User: What surface does this minibinder cover on its target, an outer membrane protein from Frankiaceae?

Target: MKPLVRLGIGVSCAVAVAGLPTPARAASAPTSRPPTMVISQQDRTWMVDFARGNRFEIYSGGLAARKGVRPDTRAVGRRLVSDHTTALAALKQLALQLRVSLPTTLSADQQRELRKLGSLHGIAFDREFLTFEIADHRKVIGATVQVSRTGTNPQVKAFARHNLPTLRTHLRLAQDALTELPPVH

Starting binder: MESKEEKLKKILDKMQKKVEKLAKVNNSSESKSGKKKEKKSLFKGVKELIMDFFSLADDVKDPKLAAKYREKFFKLFDEFLDLQVGKKNQ

Predicted starting complex, target first:
């Protein structure tokens, strides 16, 4: 086992001596291993957006499970509640480990969509919900693929990759449900 | 006759009890495997309570009252998630 002496070398407080003595030749050995705790701006932005997205999907899916007139729409809603609650819990676990603060608020656009959904009834509700879900999941999938490839933190990248199959399933289910709706003139 | 407000208060009570039960599980002497199984069961129950909440909340006509119930429910939900991931007090 290597003698990893990290104990006091870096704890030099503001020493009264301006010329702080260099500690005896402590190895400032470079490390080539990836920094597991480094969080890029891209990583952080994705985590924040994903947290808002998961919370939005819990609310939107909950509305659809109640208000959807078609059984397929209600089933998509229930699936979104279930899977996005799981994803949000897992994201909070990752954020705790990485010391990233996650929002509990929604974006202005997300709040606007929920208000719109709250005002709709009948097939108009189903169409708005499914149309928005398709567009939103395409955007989230794109951002999630991007961070999985070009992110910095290995745990964020792995987590993003882990979530892709579920997001793609939601997209497919929403597309299938939308094709069952009456055509628009 | 049970009003929609009374039903929502019962859902809030059930959510509070999920939070309390999870705190007890976290502090129990049970094995790691036993705790994991019990946490999974509680988490499934929380998912069902979310759907129960939405089945009633849209029917509350007073927007201020509806917002108050939503705020209370999702505060408990966030507390549950924090306990689930091992975060105790903030």
């Amino acid at each position: 086992m290597k003698p990893l002496v990290r104990l006091g070398i870096g704890v030099s407080c503001a020493v009264a001596v301006a010329g702080l003595p260099t500690p005896a030749r402590a190895a400032s050995a470079p490390t080539s291993r990836p920094p597991t705790m480094v969080i890029s701006q891209q990583d952080r932005t994705w985590m924040v957006d994903f947290a808002r997205g998961n919370r939005f999907e819990i609310y939107s899916g909950g509305l659809a499970a109640r208000k959807g007139v078609r059984p397929d729409t209600r089933a998509v809603g229930r699936r979104l509640v279930s899977d996005h609650t799981t994803a949000l819990a897992a994201l909070k676990q990752l954020a705790l480990q990485l010391r990233v603060s996650l929002p509990t608020t929604l974006s202005a656009d997300q709040q606007r969509e929920l208000r719109k959904l709250g005002s709709l009834h009948g097939i108009a509700f189903d169409r708005e919900f499914l149309t928005f879900e398709i567009a939103d999941h395409r955007k989230v999938i794109g951002a999630t693929v991007q961070v999985s490839r070009t992110g910095t933190n290995p745990q964020v990248k792995a987590f993003a990759r882990h979530n892709l199959p579920t997001l793609r399933t939601h997209l497919r289910l929403a597309q299938d449900a939308l094709t069952e709706l009456p055509p628009v003139h | 006759m049970e009003s929609k407000e009374e039903k929502l208060k019962k859902i809030l009570d059930k959510m509070q009890k999920k939070v309390e039960k999870l705190a007890k599980v976290n502090n129990s002497s049970e094995s790691k495997s036993g705790k994991k199984k019990e946490k999974k069961s509680l988490f499934k129950g929380v998912k069902e309570l979310i759907m129960d909440f939405f089945s009633l909340a849209d029917d509350v006509k007073d927007p201020k009252l509806a917002a108050k119930y939503r705020e209370k429910f999702f505060k408990l939900f966030d507390e549950f998630l924090d306990l689930q991931v091992g975060k105790k007090n903030q």

Model: It covers a helical face, roughly target R55 to R66 and R78 to Q93. All structures and binding outcomes here come from computation, not experiment.

The binder's second helix lays F43, I50, M51 and F54 across this face, while its K47 hydrogen-bonds to target S82 and T86. Its third helix adds nonpolar F74, F77, L81 and V85. Binder D59, D78 and D82 form salt bridges with target R66, R55 and K92, respectively.

User: Do M51E, D78G, D82N and V85Q together improve affinity?

Model: No, predicted affinity drops sharply. The swaps remove the acids paired with target R55 and K92, and put polar groups where the binder meets target V81 and Q93. The mutant cannot be placed reliably, so its new contacts are unknown. The starting design remains the baseline, the best so far, on which each mutant is built.

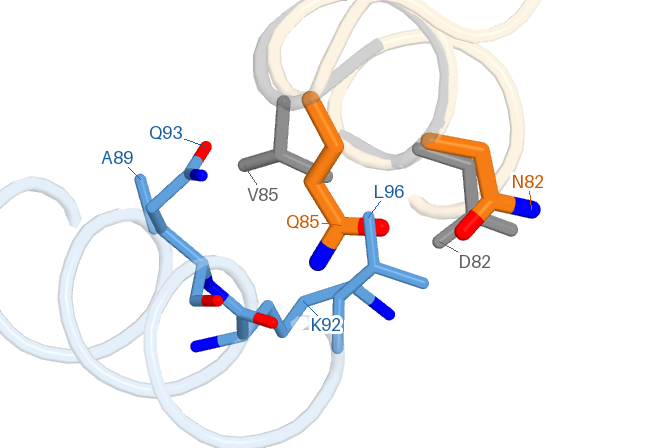
V85Q and D82N overlaid on the earlier pose, with old side chains gray, new ones orange, and target A89, K92, Q93 and L96 blue. The close-ups each come from a single predicted structure, whose polar contacts are dashed; only those that persist from model to model count as bonds in the text.

User: Would K24A, K47M, I50V and M51I bind any differently from the baseline?

Model: Yes, far more weakly in the model, with a shifted pose. Binder M47 still touches target S82 but loses lysine's hydrogen bonds, a plausible cause. Binder V50 loses target I58, I51 adds target A65, and position 24 stays off the interface.

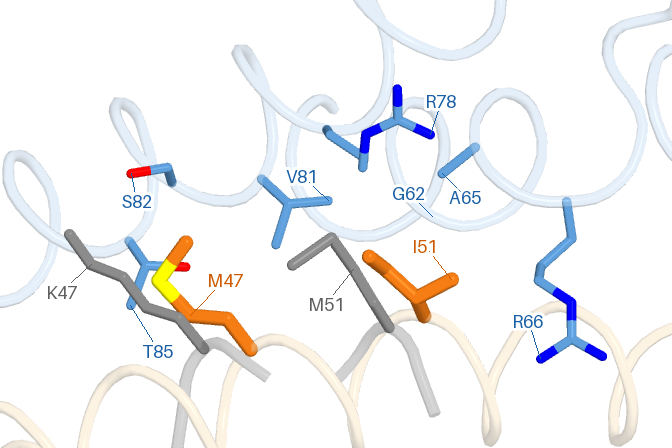
K47M and M51I with target A65, R78, V81 and S82.

User: Any binding penalty from F43L, F54D, S55D and F74S?

Model: Yes, a large predicted penalty. Binder L43 only grazes target T85, D54 loses target L63, and S74 hydrogen-bonds to target Y59 where a ring used to rest. Binder D55 meets target R66 without the old backbone bond, and the pose moves. Removing three aromatic rings probably sacrifices too much buried surface.

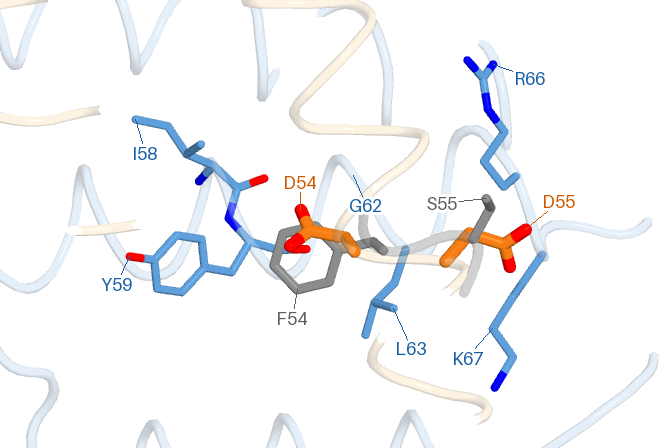
F54D and S55D near target Y59, L63 and R66, with the old binder overlaid on the new pose.

User: Does F43T with S55Q raise affinity?

Model: No, computed affinity falls steeply. Binder F43 spans target T85, T86 and A89, whereas the short threonine holds no lasting contact. Binder Q55 only brushes target R66. The binder repositions and its K47 leaves target S82, so the damage may extend beyond the swapped sites.

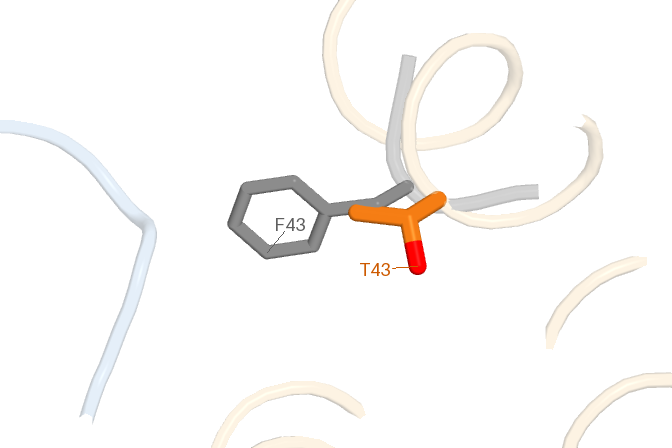
F43T, with the old binder overlaid on the new pose.

User: Would K47L, F54L, L81Q and D82N change binding?

Model: Yes, it is predicted to be much weaker. Binder L47 cannot reproduce lysine's hydrogen bonds, and L54 no longer reaches target L63. Binder Q81 gains a bond to the backbone of target T85 but leaves target K92, whose salt bridge becomes a hydrogen bond with binder N82. Any of these losses could matter.

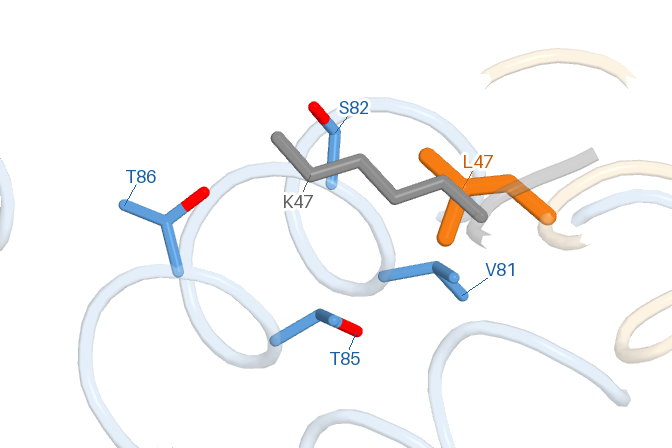
K47L with target V81, S82, T85 and T86.

User: Is there a cost to S55Q with V85F?

Model: Yes, a heavy one in the prediction. Binder Q55 rests against target R66 without the backbone hydrogen bond, and F85 trades packing against target K92 and Q93 for contact with A89 and a backbone bond to Q93. Binder F43 and K47 also lose contacts, suggesting that the added bulk disturbs the wider fit.

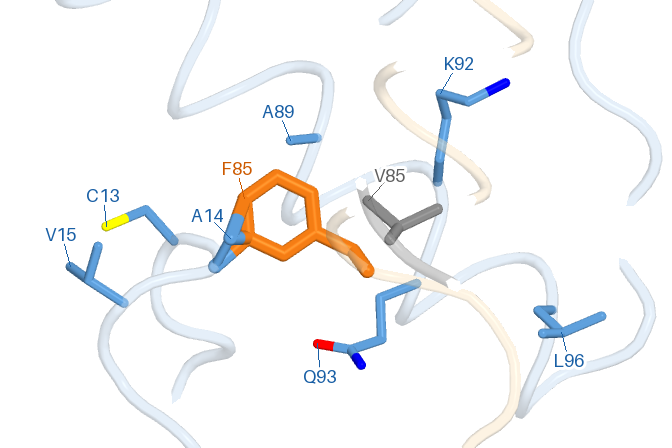
V85F with target A89, K92, Q93 and L96.

User: Do S55W and V85W improve affinity?

Model: No, modelled affinity drops. Binder W55 replaces the backbone bond to target R66 with packing. Binder W85 lies against target A89 and Q93 and bonds to the A89 backbone, but leaves target K92. The large rings apparently do not repay what they displace.

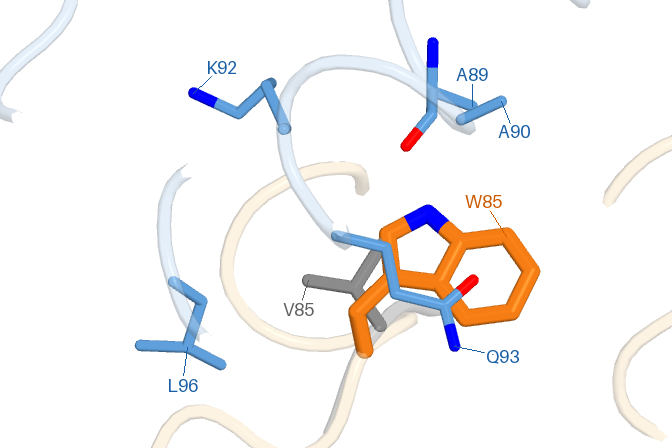
V85W with target A89, K92 and Q93.

User: Would a mutant with K47A and D78N bind differently?

Model: Yes, much more weakly, the model predicts. Binder A47 has no amine to bond with target S82 and T86. Neutral N78 touches target T104 but holds target R55 by a hydrogen bond instead of a salt bridge. Binder D59 also loses target R66, so the loss of several polar anchors is a likely explanation.

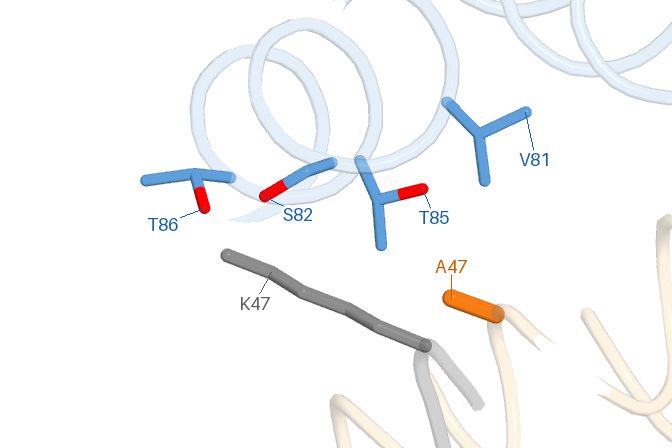
K47A with target V81, S82, T85 and T86.

User: Any penalty from I50Y with D82R?

Model: Yes, a severe computed penalty. No trustworthy pose emerges, so the reasons are inferred from the baseline. Tyrosine may crowd the space binder I50 fills between target I58 and V81, and arginine puts a positive charge where an acid paired with target K92.

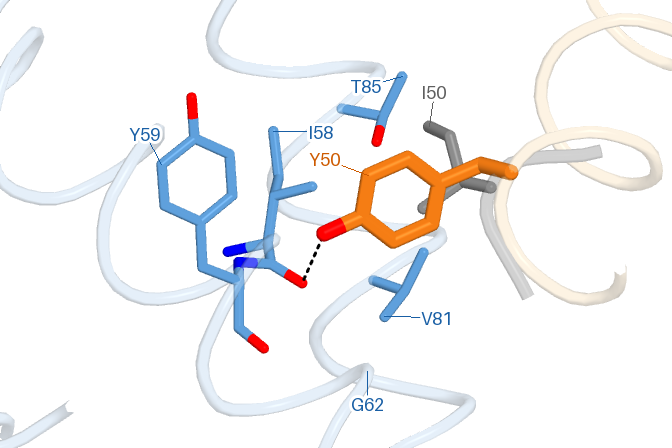
I50Y with target I58, Y59, V81 and T85.

User: Does S55G with Q84F increase affinity?

Model: Yes, predicted affinity improves. Binder G55 gives up the backbone bond and only skims target R66, while F84 lightly touches target A89 where glutamine had no stable contact. These faint contacts do not explain the gain, and neither swap can be credited alone. Both are carried into the new baseline.

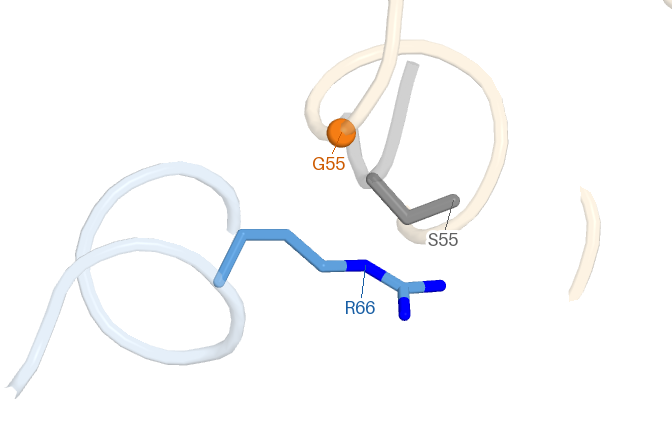
S55G with target R66.

User: Would F43Y, D52E, F54Y and D78E bind differently from that baseline?

Model: Yes, far more weakly by prediction. Binder Y43 hydrogen-bonds to target T86 but loses A89, Y54 loses target G62, and E52 just reaches target R66. Binder E78 bridges to target K92 as well as R55. However, the pose shifts and binder K47 loses its bonds to target T86 and the S82 backbone, so new polar contacts may come at the expense of established ones.

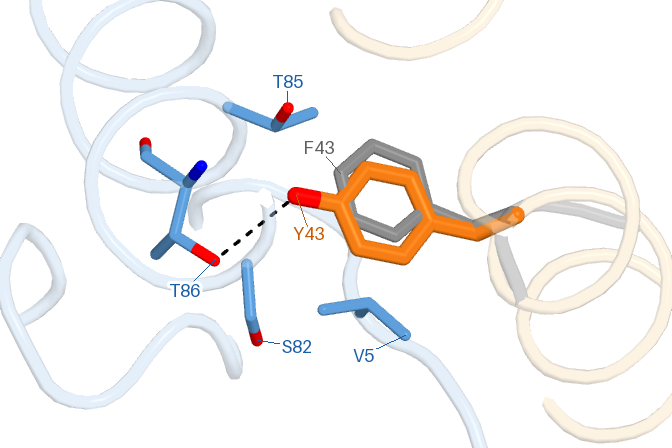
F43Y near target S82, T85 and T86, with the old binder overlaid on the new pose.

User: Do F54W, F74V, L81W and K87L carry a penalty?

Model: Yes, a large one is expected. Binder W54 loses target G62, W81 moves from target L88 toward T85 and A89, and V74 loses target I58 and scarcely reaches Y59. Binder L87 keeps lysine's contact with target L96. The tryptophans may be too bulky, since binder K47 also loses hydrogen bonds.

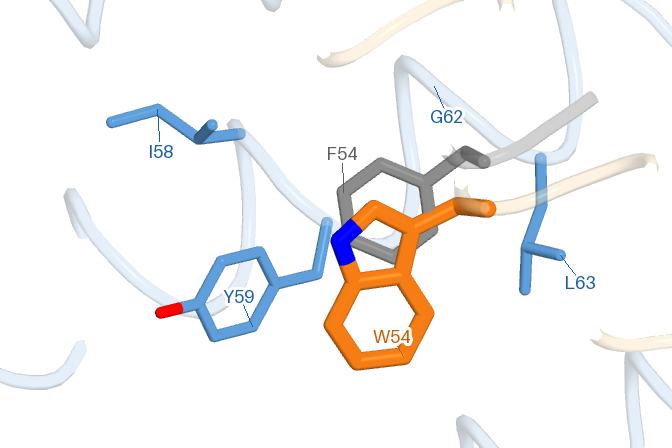
F54W with target I58, Y59, G62 and L63.

User: Do F43M and V85I improve affinity?

Model: No, computed affinity is steady. Binder M43 keeps target T85 but releases T86 and A89, while I85 adds target K92 to its contacts with A89 and Q93. Both swaps stay nonpolar, and they may be harmless individually or offset each other. The baseline is unchanged.

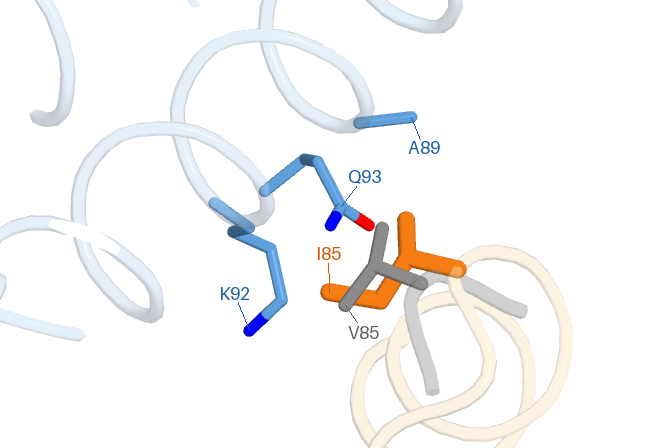
V85I with target A89, K92 and Q93.

User: Would I50V, D52N, F74V and F77Y alter binding?

Model: Yes, modelled binding is much weaker. Both new valines lose target I58, and binder N52 hardly meets target R66. Binder Y77 gains a hydrogen bond to target T85 but loses L88. Thinner packing around target I58, combined with a hydroxyl in a largely nonpolar patch, could account for it.

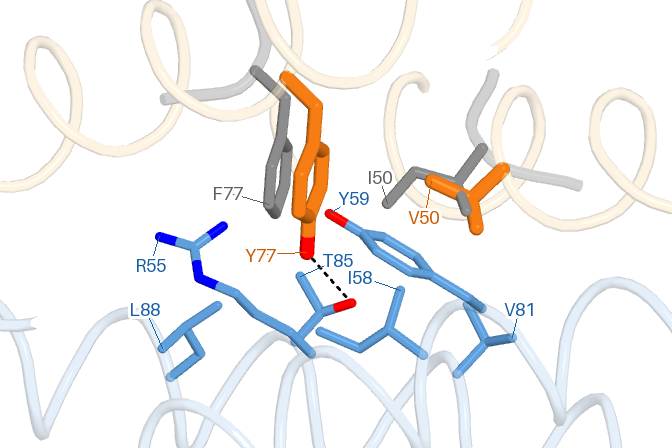
F77Y and I50V with target I58, V81, T85 and L88.

User: Any binding cost from F54Y with G55Q?

Model: Yes, a predicted penalty. Binder Y54 keeps phenylalanine's contacts with target Y59, G62 and L63, and Q55 sits more fully against target R66 than glycine does. The contacts do not explain the decline, though burying polar groups without hydrogen-bond partners can be costly.

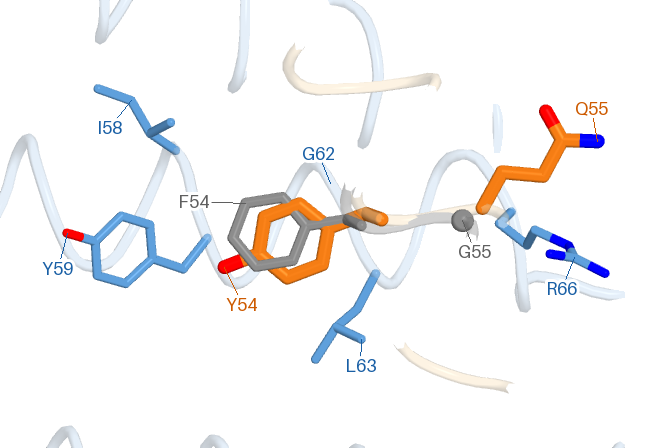
F54Y and G55Q with target Y59, G62, L63 and R66.

User: Is affinity higher with K47E, F74L, V85Y and K87R?

Model: No, expected affinity is far lower. Binder E47 reverses the charge and loses the hydrogen bonds to target S82 and T86, while L74 loses target I58. Binder Y85 adds a bond to the backbone of target A90, and R87 stays on target L96. The pose shifts, and losing binder K47 is again a suspect.

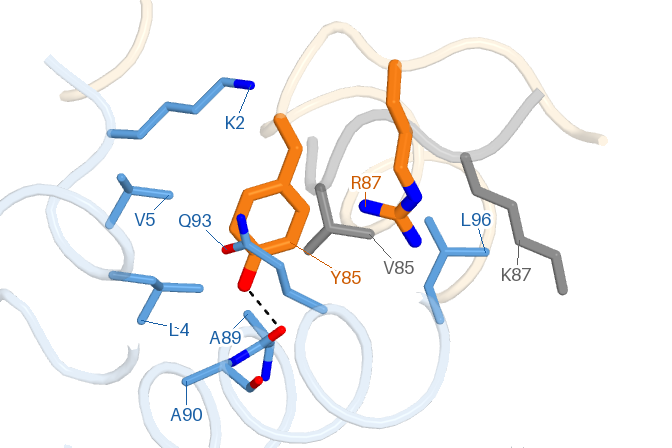
V85Y and K87R with target A89, A90, Q93 and L96.

User: Would K36M, F43M, I50V and M51I bind any differently?

Model: Yes, more strongly in the prediction. Binder I51 keeps target R78 and V81 and adds A65 and R66. That broader packing may outweigh binder M43 retaining only target T85 and V50 only target V81. Position 36 stays away from the target. All four swaps join the baseline.

I50V and M51I also appear in the much poorer mutant containing K47M. This points toward the lost lysine as the problem there, although the backgrounds differ.

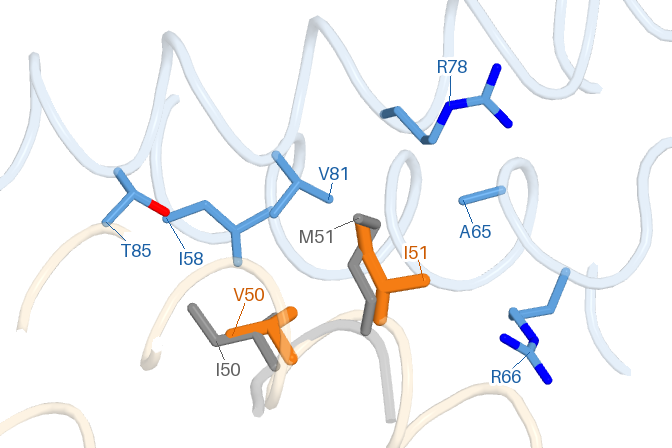
M51I and I50V with target I58, A65, R66, R78 and V81.

User: Any penalty from K40L with F74V?

Model: None is predicted, and no bonus either. Binder position 40 has no lasting target contact either way, and V74 still rests on target Y59. Binder F54 loses target L63, perhaps offset as binder V50 reaches target I58 and binder D52 pairs with target R66. Neither swap is kept.

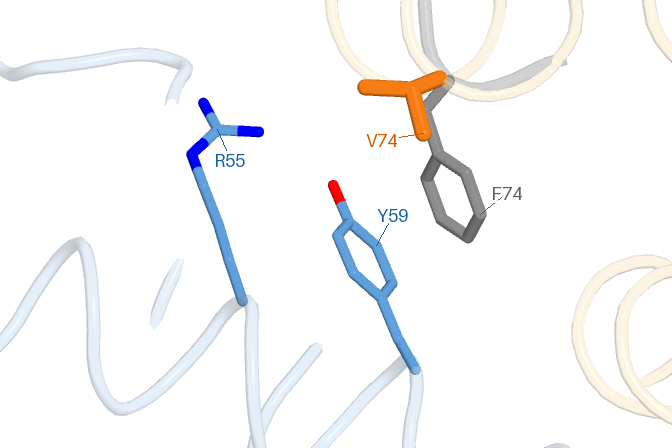
F74V near target R55 and Y59, with the old binder overlaid on the new pose.

User: Which design is best overall?

Model: The one carrying K36M, F43M, I50V, M51I, S55G and Q84F. It is predicted to bind better than the start, with a confidently modelled interface.

Its sequence: MESKEEKLKKILDKMQKKVEKLAKVNNSSESKSGKMKEKKSLMKGVKELVIDFFGLADDVKDPKLAAKYREKFFKLFDEFLDLFVGKKNQ

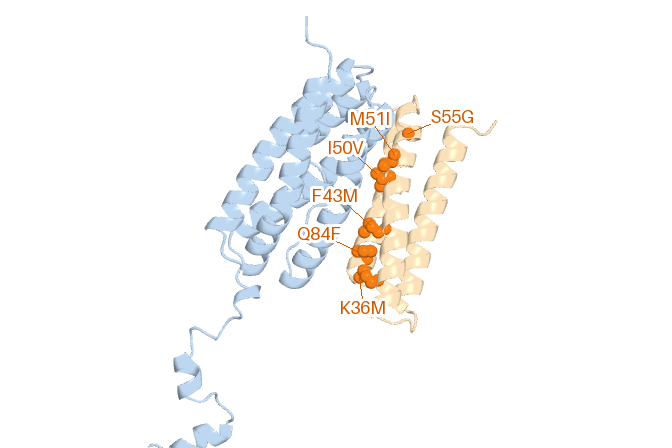
The whole final complex, with the target pale blue, the binder pale orange, and side chains that differ from the start as orange spheres.

User: What does this target want from a binder?

Model: The predictions favor a nonpolar center held by specific polar anchors, although every mutant combines swaps, so individual preferences are inferences.

On the binder's second helix, they favor lysine at 47, bonding to target S82 and T86, and phenylalanine at 54, covering target Y59, G62 and L63. Every mutant replacing either fares worse. Aliphatic residues at 50 and 51 suit the patch around target V81, phenylalanine or methionine at 43 suits target T85, and position 55 seems best kept small.

On the third helix, they favor F77 and L81 against target I58, T85 and L88, with aspartates at 78 and 82 facing target R55 and K92. Valine or isoleucine fits at binder position 85, and position 74 can accept valine against target Y59 in the final background. At the edges of the final design, binder D58 pairs with target K67 and binder K87 rests on target L96.

The predictions argue against neutralizing or reversing the anchoring charges, adding polar groups to the nonpolar center, and putting large rings at binder positions 55, 81 or 85. An extra hydrogen bond seems to be worth little when the existing fit is disturbed to make it.